# Side-chain changes in a minibinder against a DUF1572 domain-containing protein

The binder covers a largely helical surface of a DUF1572 domain-containing protein, where leucine, valine, glycine and tyrosine lie among polar residues, bordered by a loop and the C-terminal tail.

Target sequence: MNLSSALGKHFKDVNTGGNWTAVNLTEVLSGITWQQATQKVGSLNTIYTLVFHINYYVELQLRVLHGKPITGSDKKSFEHPQLTSQKQWEDFLTTVFGNISAMTKKIETLKEKQWGENFANSEKYGSYYRNIQGLIEHHHYHLGQIVLLKKLINNKFKED

Starting binder, 64 residues: MRDFDFKSDEEMVEFLLKLFKQYTSPEFLDAQRKFIAKAMKAKTKEEFRRVLREMIEDFKRFLR

The two are predicted to dock like this:
Amino acid sequence: MNLSSALGKHFKDVNTGGNWTAVNLTEVLSGITWQQATQKVGSLNTIYTLVFHINYYVELQLRVLHGKPITGSDKKSFEHPQLTSQKQWEDFLTTVFGNISAMTKKIETLKEKQWGENFANSEKYGSYYRNIQGLIEHHHYHLGQIVLLKKLINNKFKED
Amino acid sequence: MRDFDFKSDEEMVEFLLKLFKQYTSPEFLDAQRKFIAKAMKAKTKEEFRRVLREMIEDFKRFLR
Repeated sequence: MNLSSALGKHFKDVNTGGNWTAVNLTEVLSGITWQQATQKVGSLNTIYTLVFHINYYVELQLRVLHGKPITGSDKKSFEHPQLTSQKQWEDFLTTVFGNISAMTKKIETLKEKQWGENFANSEKYGSYYRNIQGLIEHHHYHLGQIVLLKKLINNKFKED
Repeated sequence: MRDFDFKSDEEMVEFLLKLFKQYTSPEFLDAQRKFIAKAMKAKTKEEFRRVLREMIEDFKRFLR
């Protein structure tokens, strides 16, 4: 088994689905309007905020895989523009899935020796494996949040 | 032993999300993913609530 193929497939599957993935980001976001994506439920982050947060780290790792330094902060990963239209929401999602596609391709092309090497040329961040596997788990975690928010929001709208 | 007393589906979701952040063992992550798949398939408010309560009961075994 080749790590680049396996982890590239896993990242693709959690975001766009494959033959065996029961829940994926594309499917979960299907049918969500910009109003639903910005709907607050108690103290929880909105669906829009979570997708922005997910995409922030995809972009961060893409920059590193293109030879750029790690920049950014977790605080900034939640500092998104206001979303006020369906077109803005759809344009944002187009950007998000474009980045996911690019990241999938970069993962699939990593040489097997790179997986043990220092991410961003620094021991501080750990290996390529640690960071890319961590990104996949990060997507799984927030995907679960988005599913639960979608259900809370949909049930609320149906009652009303 | 006293069960958790939740007043809404929203409150149950908030509780579960705190647990998901705290507990990351492979066994718990597997249970979490199965729960999320089941929640995604729920078609009614009552079915969703039942799935939430089921996960909360399942989580109690991770507390022991």

All structures and binding effects here are computed, not measured. Each step applies changes to the parent, the best binder so far.

## Step 1

Val13Met and Phe20Met in helix 1 accompany Phe35Tyr and Ile36Asn in helix 2. Originally, Phe20 meets target Tyr141, and the other three share target Leu148. This variant is predicted to be a far weaker binder than the parent. No reliable pose emerges; placing polar asparagine against a nonpolar surface may contribute.

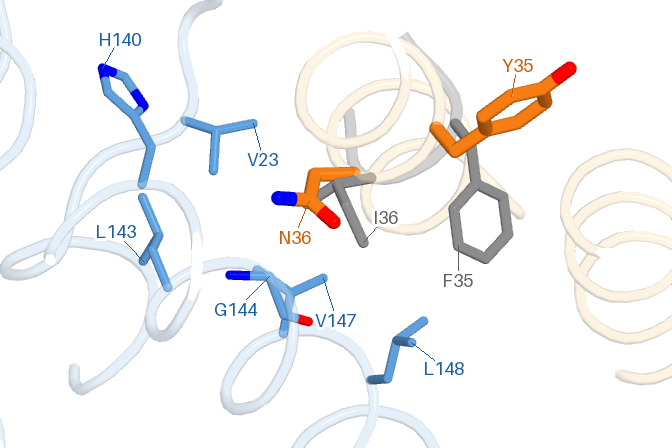
Ile36Asn and Phe35Tyr near target Gly144, Val147 and Leu148, with old side chains gray, new ones orange and target residues blue. In every panel, a dashed line is a polar contact in that particular model; the discussion ignores those that don't recur across predictions.

## Step 2

Asp9Ser, Glu10Leu, Arg33Asp and Met40Asp replace residues that respectively graze target Leu152, touch Val41, touch His140, and cover Val23, Glu27, Val28 and Val147. When they are introduced, predicted binding is greatly weakened. The binder shifts, and despite new hydrogen bonds to target Asp160 and His140, the methionine's packing is gone. Aspartate may be poorly suited beside target Glu27.

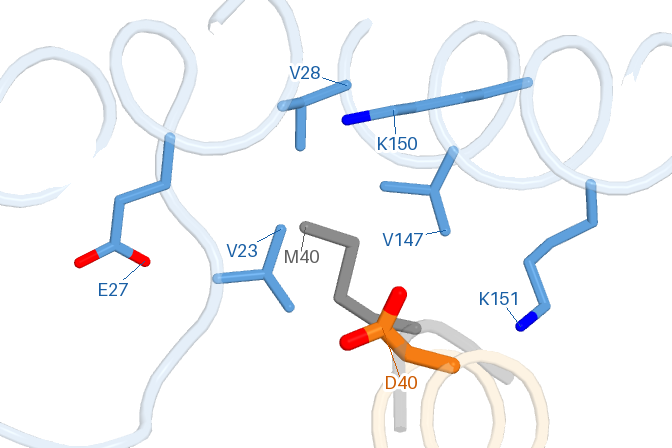
Met40Asp near target Val23, Glu27, Val28 and Val147.

## Step 3

Glu10Lys alters a residue hydrogen-bonded to the target Gly42 backbone, and Ala42Glu a loop residue whose backbone bonds to target Lys151. The sequence containing both is predicted to bind far more loosely. It cannot be placed reliably, so contacts offer no explanation.

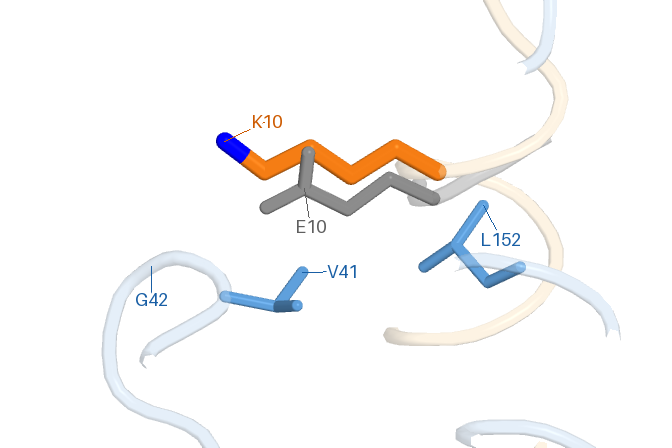
Glu10Lys near target Val41 and Gly42.

## Step 4

Glu10Tyr, Val13Ile and Glu14Arg alter helix 1 where it meets target Val41, Leu44, Leu148 and Leu152. The variant is a much weaker predicted binder. Tyr10 and Ile13 still pack, but Arg14 leaves target Leu44, and binder Lys45 loses its salt bridge to target Glu159. These losses may outweigh the tyrosine's wider contact.

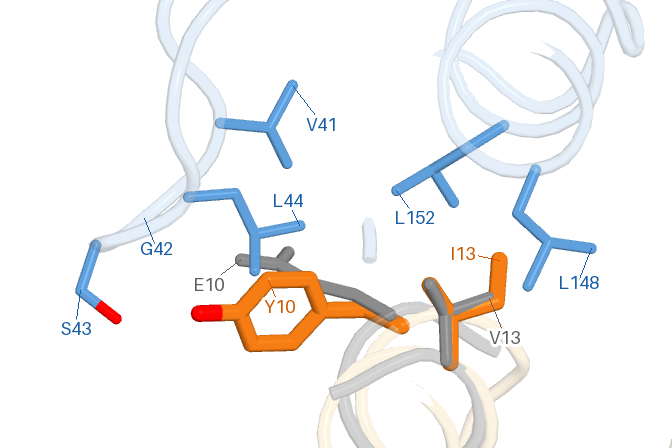
Glu10Tyr and Val13Ile near target Val41, Leu44, Leu148 and Leu152.

## Step 5

Asp9Ile and Val13Trp replace neighbors of target Leu152, while Lys45His replaces the helix 3 partner of target Glu159. With these changes, computed binding falls sharply. The pose is uncertain, and tryptophan may be too bulky for the valine's place.

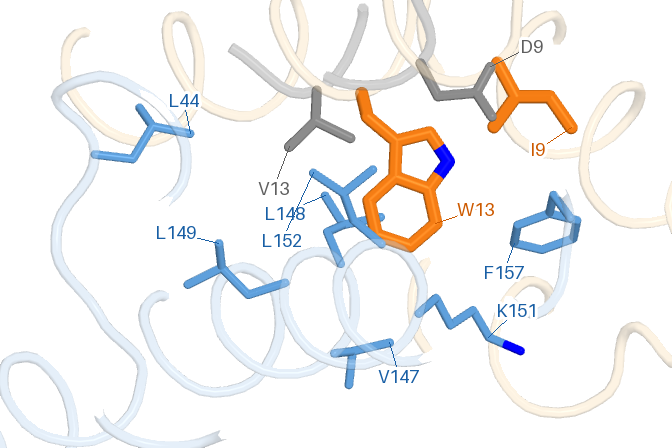
Val13Trp and Asp9Ile near target Leu148 and Leu152.

## Step 6

Gln32Arg in helix 2 and Lys43Glu in the following loop replace residues that only brush target Tyr141 and Lys158, respectively. This sequence is predicted to bind more tightly and becomes the parent. Both new residues touch lightly, while binder Lys45 and Phe48 gain contact with target Phe157. The new charges may better complement target Glu137 and Lys158.

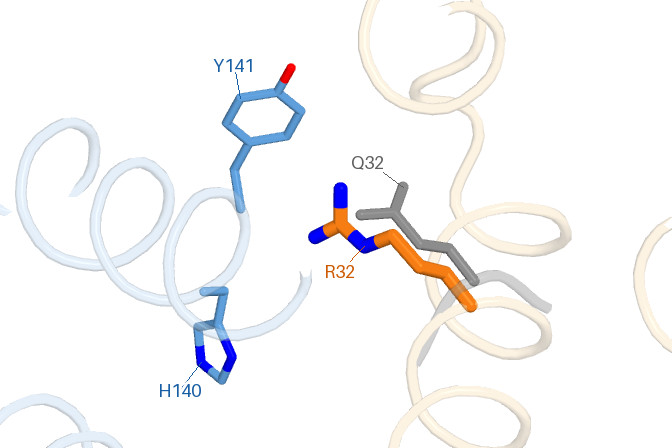
Gln32Arg near target His140 and Tyr141.

## Step 7

Val13Phe, Leu17Ala and Phe20Asp alter the helix 1 face lying against target Tyr141, Gln145, Leu148 and Leu152. The variant is expected to be a far weaker binder. It has no dependable pose, plausibly because shrinking one hydrophobic residue, charging another and enlarging a third spoils the fit.

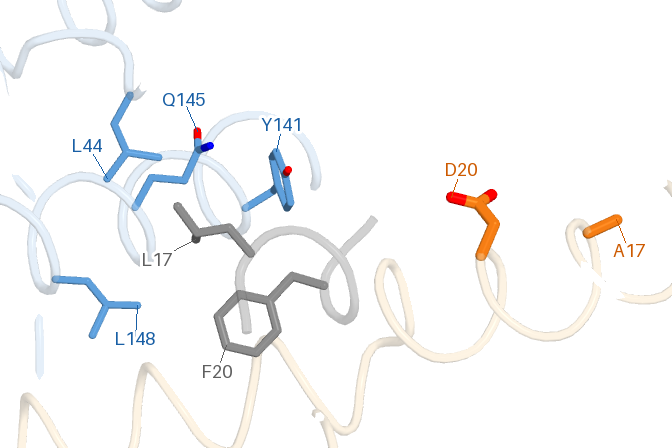
Phe20Asp and Leu17Ala, laid onto the earlier design's pose, near target Tyr141 and Gln145.

## Step 8

Glu10Leu and Met40Asn replace residues on target Val41 and the patch around Val23, respectively; Glu46Lys replaces one without lasting contact. When these enter the parent, predicted binding improves, and all are carried forward. Leu10 adds target Leu44, Asn40 retains target Val23, Val147 and Lys151, and Lys46 contacts target Asp160, including through a backbone hydrogen bond. Added nonpolar packing and charge complementarity may both help. Glu10Leu also appears in step 2, so the accompanying changes evidently matter.

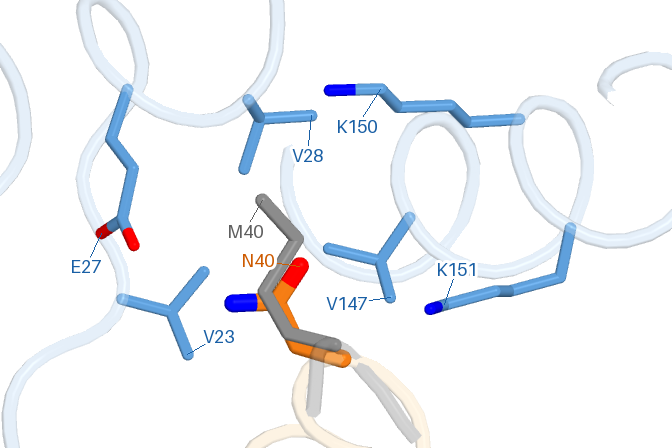
Met40Asn near target Val23, Val147 and Lys151.

## Step 9

Val13Met and Phe48Asn replace residues sharing target Leu148, and Ala42Asp replaces a backbone partner of target Lys151. The resulting sequence is modelled as binding far more loosely. No pose is trustworthy; losing the helix 3 ring that also covers target Lys151 and Phe157 is one possible cause.

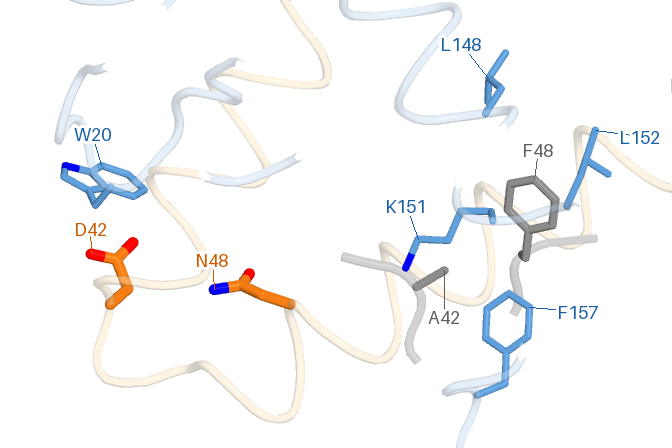
Phe48Asn and Ala42Asp, laid onto the earlier design's pose, near target Leu148, Lys151 and Phe157.

## Step 10

Asp9Ile and Lys41Val alter residues skimming target Leu152 and Lys151, and Lys45Val one resting on target Phe157. The variant is about equal to the parent in predicted binding and is not retained. These contacts persist, and binder Met1 reaches the target's tail, suggesting that the three charges together contribute little.

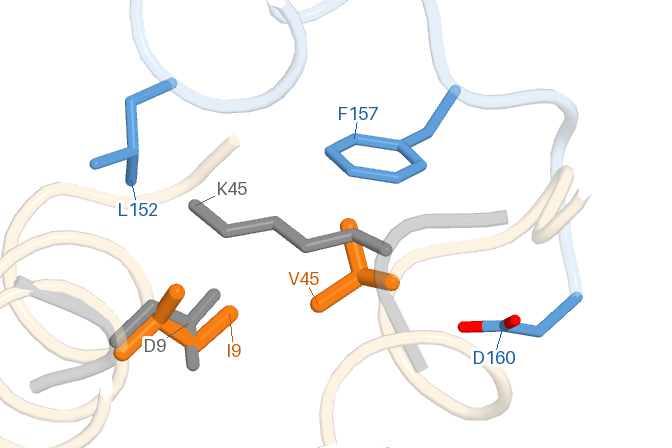
Lys45Val and Asp9Ile near target Leu152 and Phe157.

## Step 11

Arg32Tyr, Phe35Ile and Ala42Leu replace partners of target Tyr141, Leu148 and Lys151, respectively. On their introduction, predicted binding is greatly weakened. Tyr32 gains a hydrogen bond to the target Tyr141 backbone, but Ile35 makes no lasting contact, and binder Thr44 releases target Lys158 and Asp160. The larger Leu42 may disturb the binder's loop, although its own backbone bond survives.

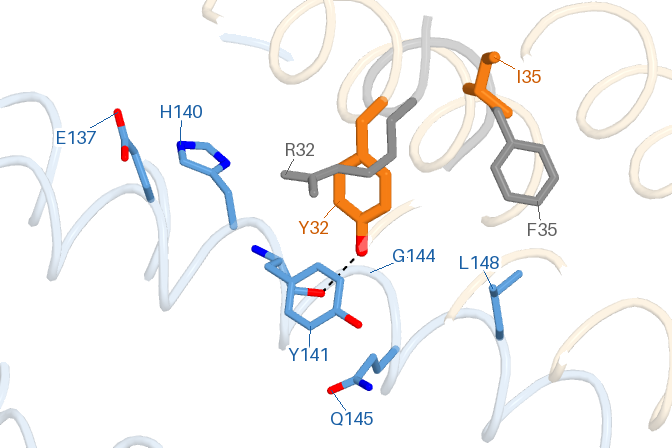
Arg32Tyr and Phe35Ile near target Tyr141, Gly144 and Leu148.

## Step 12

Leu17Thr, Asn40Leu and Thr44Met alter contacts with target Gln145, the Val23 patch and the tail, respectively. The sequence containing them is expected to bind much more loosely. Its placement is unresolved. Threonine offers less nonpolar surface than leucine, and methionine lacks a hydroxyl to bond to target Asp160; either could matter.

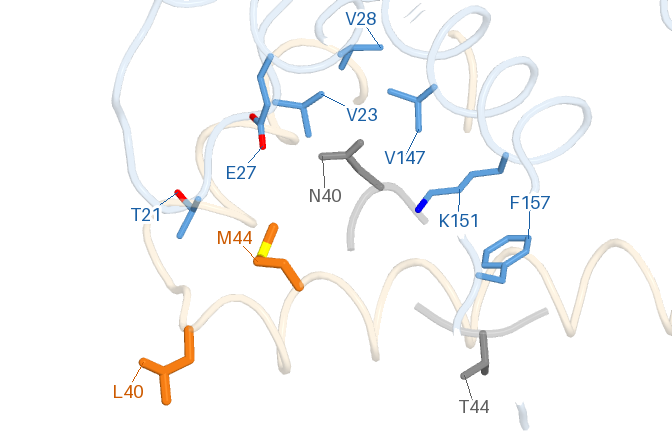
Asn40Leu and Thr44Met, laid onto the earlier design's pose, near target Val23, Val147 and Phe157.

## Step 13

Leu17Phe and Phe20Trp replace residues on target Gln145 and Tyr141. Alongside them, Arg33Asn alters a residue now lacking stable contact, and Ile36Val one on target Gly144, Val147 and Leu148. This variant is a stronger predicted binder and becomes the parent.

Phe17 spans target Leu44, Gln145 and Leu148, while Trp20 covers target Tyr141, Gly144, Gln145 and Leu148. Val36 gives up target Leu148, and Asn33 grazes target His140. Glycine leaves room on a helix surface, so the larger rings probably fill space better, though no change is tested alone.

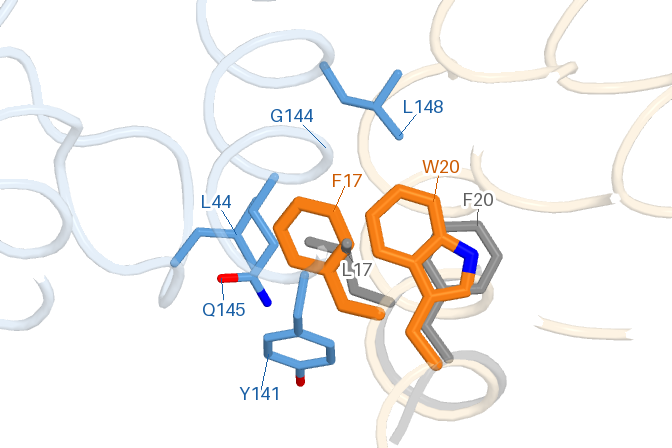
Leu17Phe and Phe20Trp near target Leu44, Tyr141, Gly144, Gln145 and Leu148.

## Step 14

Arg32Met replaces a residue now salt-bridged to target Glu137, and Glu43Asp one paired backbone to backbone with target Lys158. With both introduced, modelled binding is weakened. Asp43 keeps the backbone bond, while Met32 rests on target Tyr141, making the lost salt bridge the likelier cause.

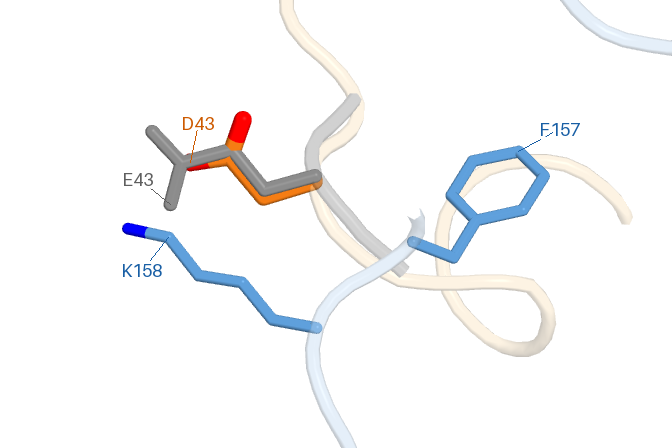
Glu43Asp near target Phe157 and Lys158.

## Step 15

Val13Ile and Phe48Gln replace residues on target Leu148 and Leu152, while Arg32Phe and Lys45Gly replace partners of target Glu137 and Phe157. This sequence is predicted to bind far more loosely. The binder moves: Gln48 bonds to target Lys151 but leaves both leucines, the salt bridge disappears, and binder residues 40, 42 and 43 lose their backbone bonds. The new contacts apparently cannot compensate.

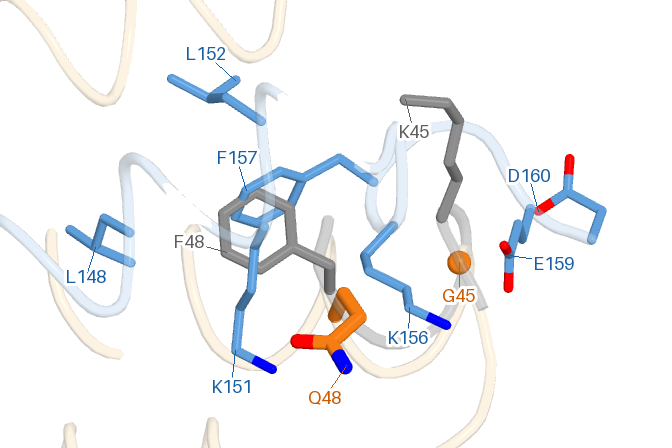
Phe48Gln and Lys45Gly near target Leu148, Lys151, Phe157 and Glu159.

## Step 16

Leu10Ile alters the contact with target Val41 and Leu44, and Val13Arg that with target Leu148 and Leu152. The variant is computed to be a far weaker binder. No convincing pose is found, perhaps because a long, charged side chain fits poorly against two leucines.

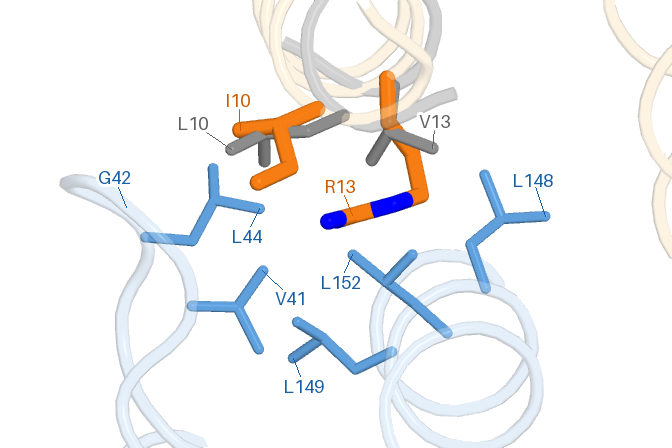
Val13Arg and Leu10Ile near target Val41, Leu44, Leu148 and Leu152.

## Final design and target preferences

The best design comes from step 13, includes the changes from steps 6 and 8, and is predicted to bind far better than the start.

Final sequence: MRDFDFKSDLEMVEFLFKLWKQYTSPEFLDARNKFVAKANKAETKKEFRRVLREMIEDFKRFLR

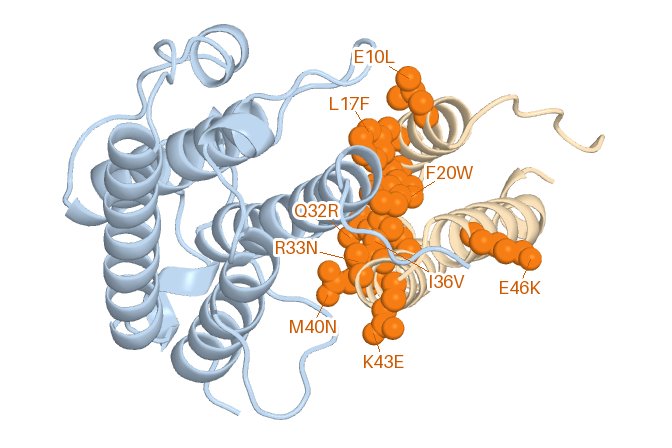
The final complex, with the target pale blue, the binder pale orange and side chains differing from the start as orange spheres.

The predictions favor hydrophobic coverage around target Leu148, using aromatic side chains at binder positions 17, 20 and 48 and a compact valine at 13. Binder Leu10 extends this coverage to target Val41 and Leu44, and binder Val36 to target Gly144 and Val147.

At the edges, they favor arginine at binder position 32 facing target Glu137, and neutral Asn40 and small Ala42 offering backbone bonds to target Lys151. Binder Glu43, Thr44 and Lys46 engage the target's tail, while positions 9, 41 and 45 appear more tolerant.

The predictions argue against enlarging binder Val13 or Ala42, replacing Phe35, putting small or polar residues at 17, 20 or 48, or placing an acid at 40. Because every step combines changes, each of these preferences remains an inference.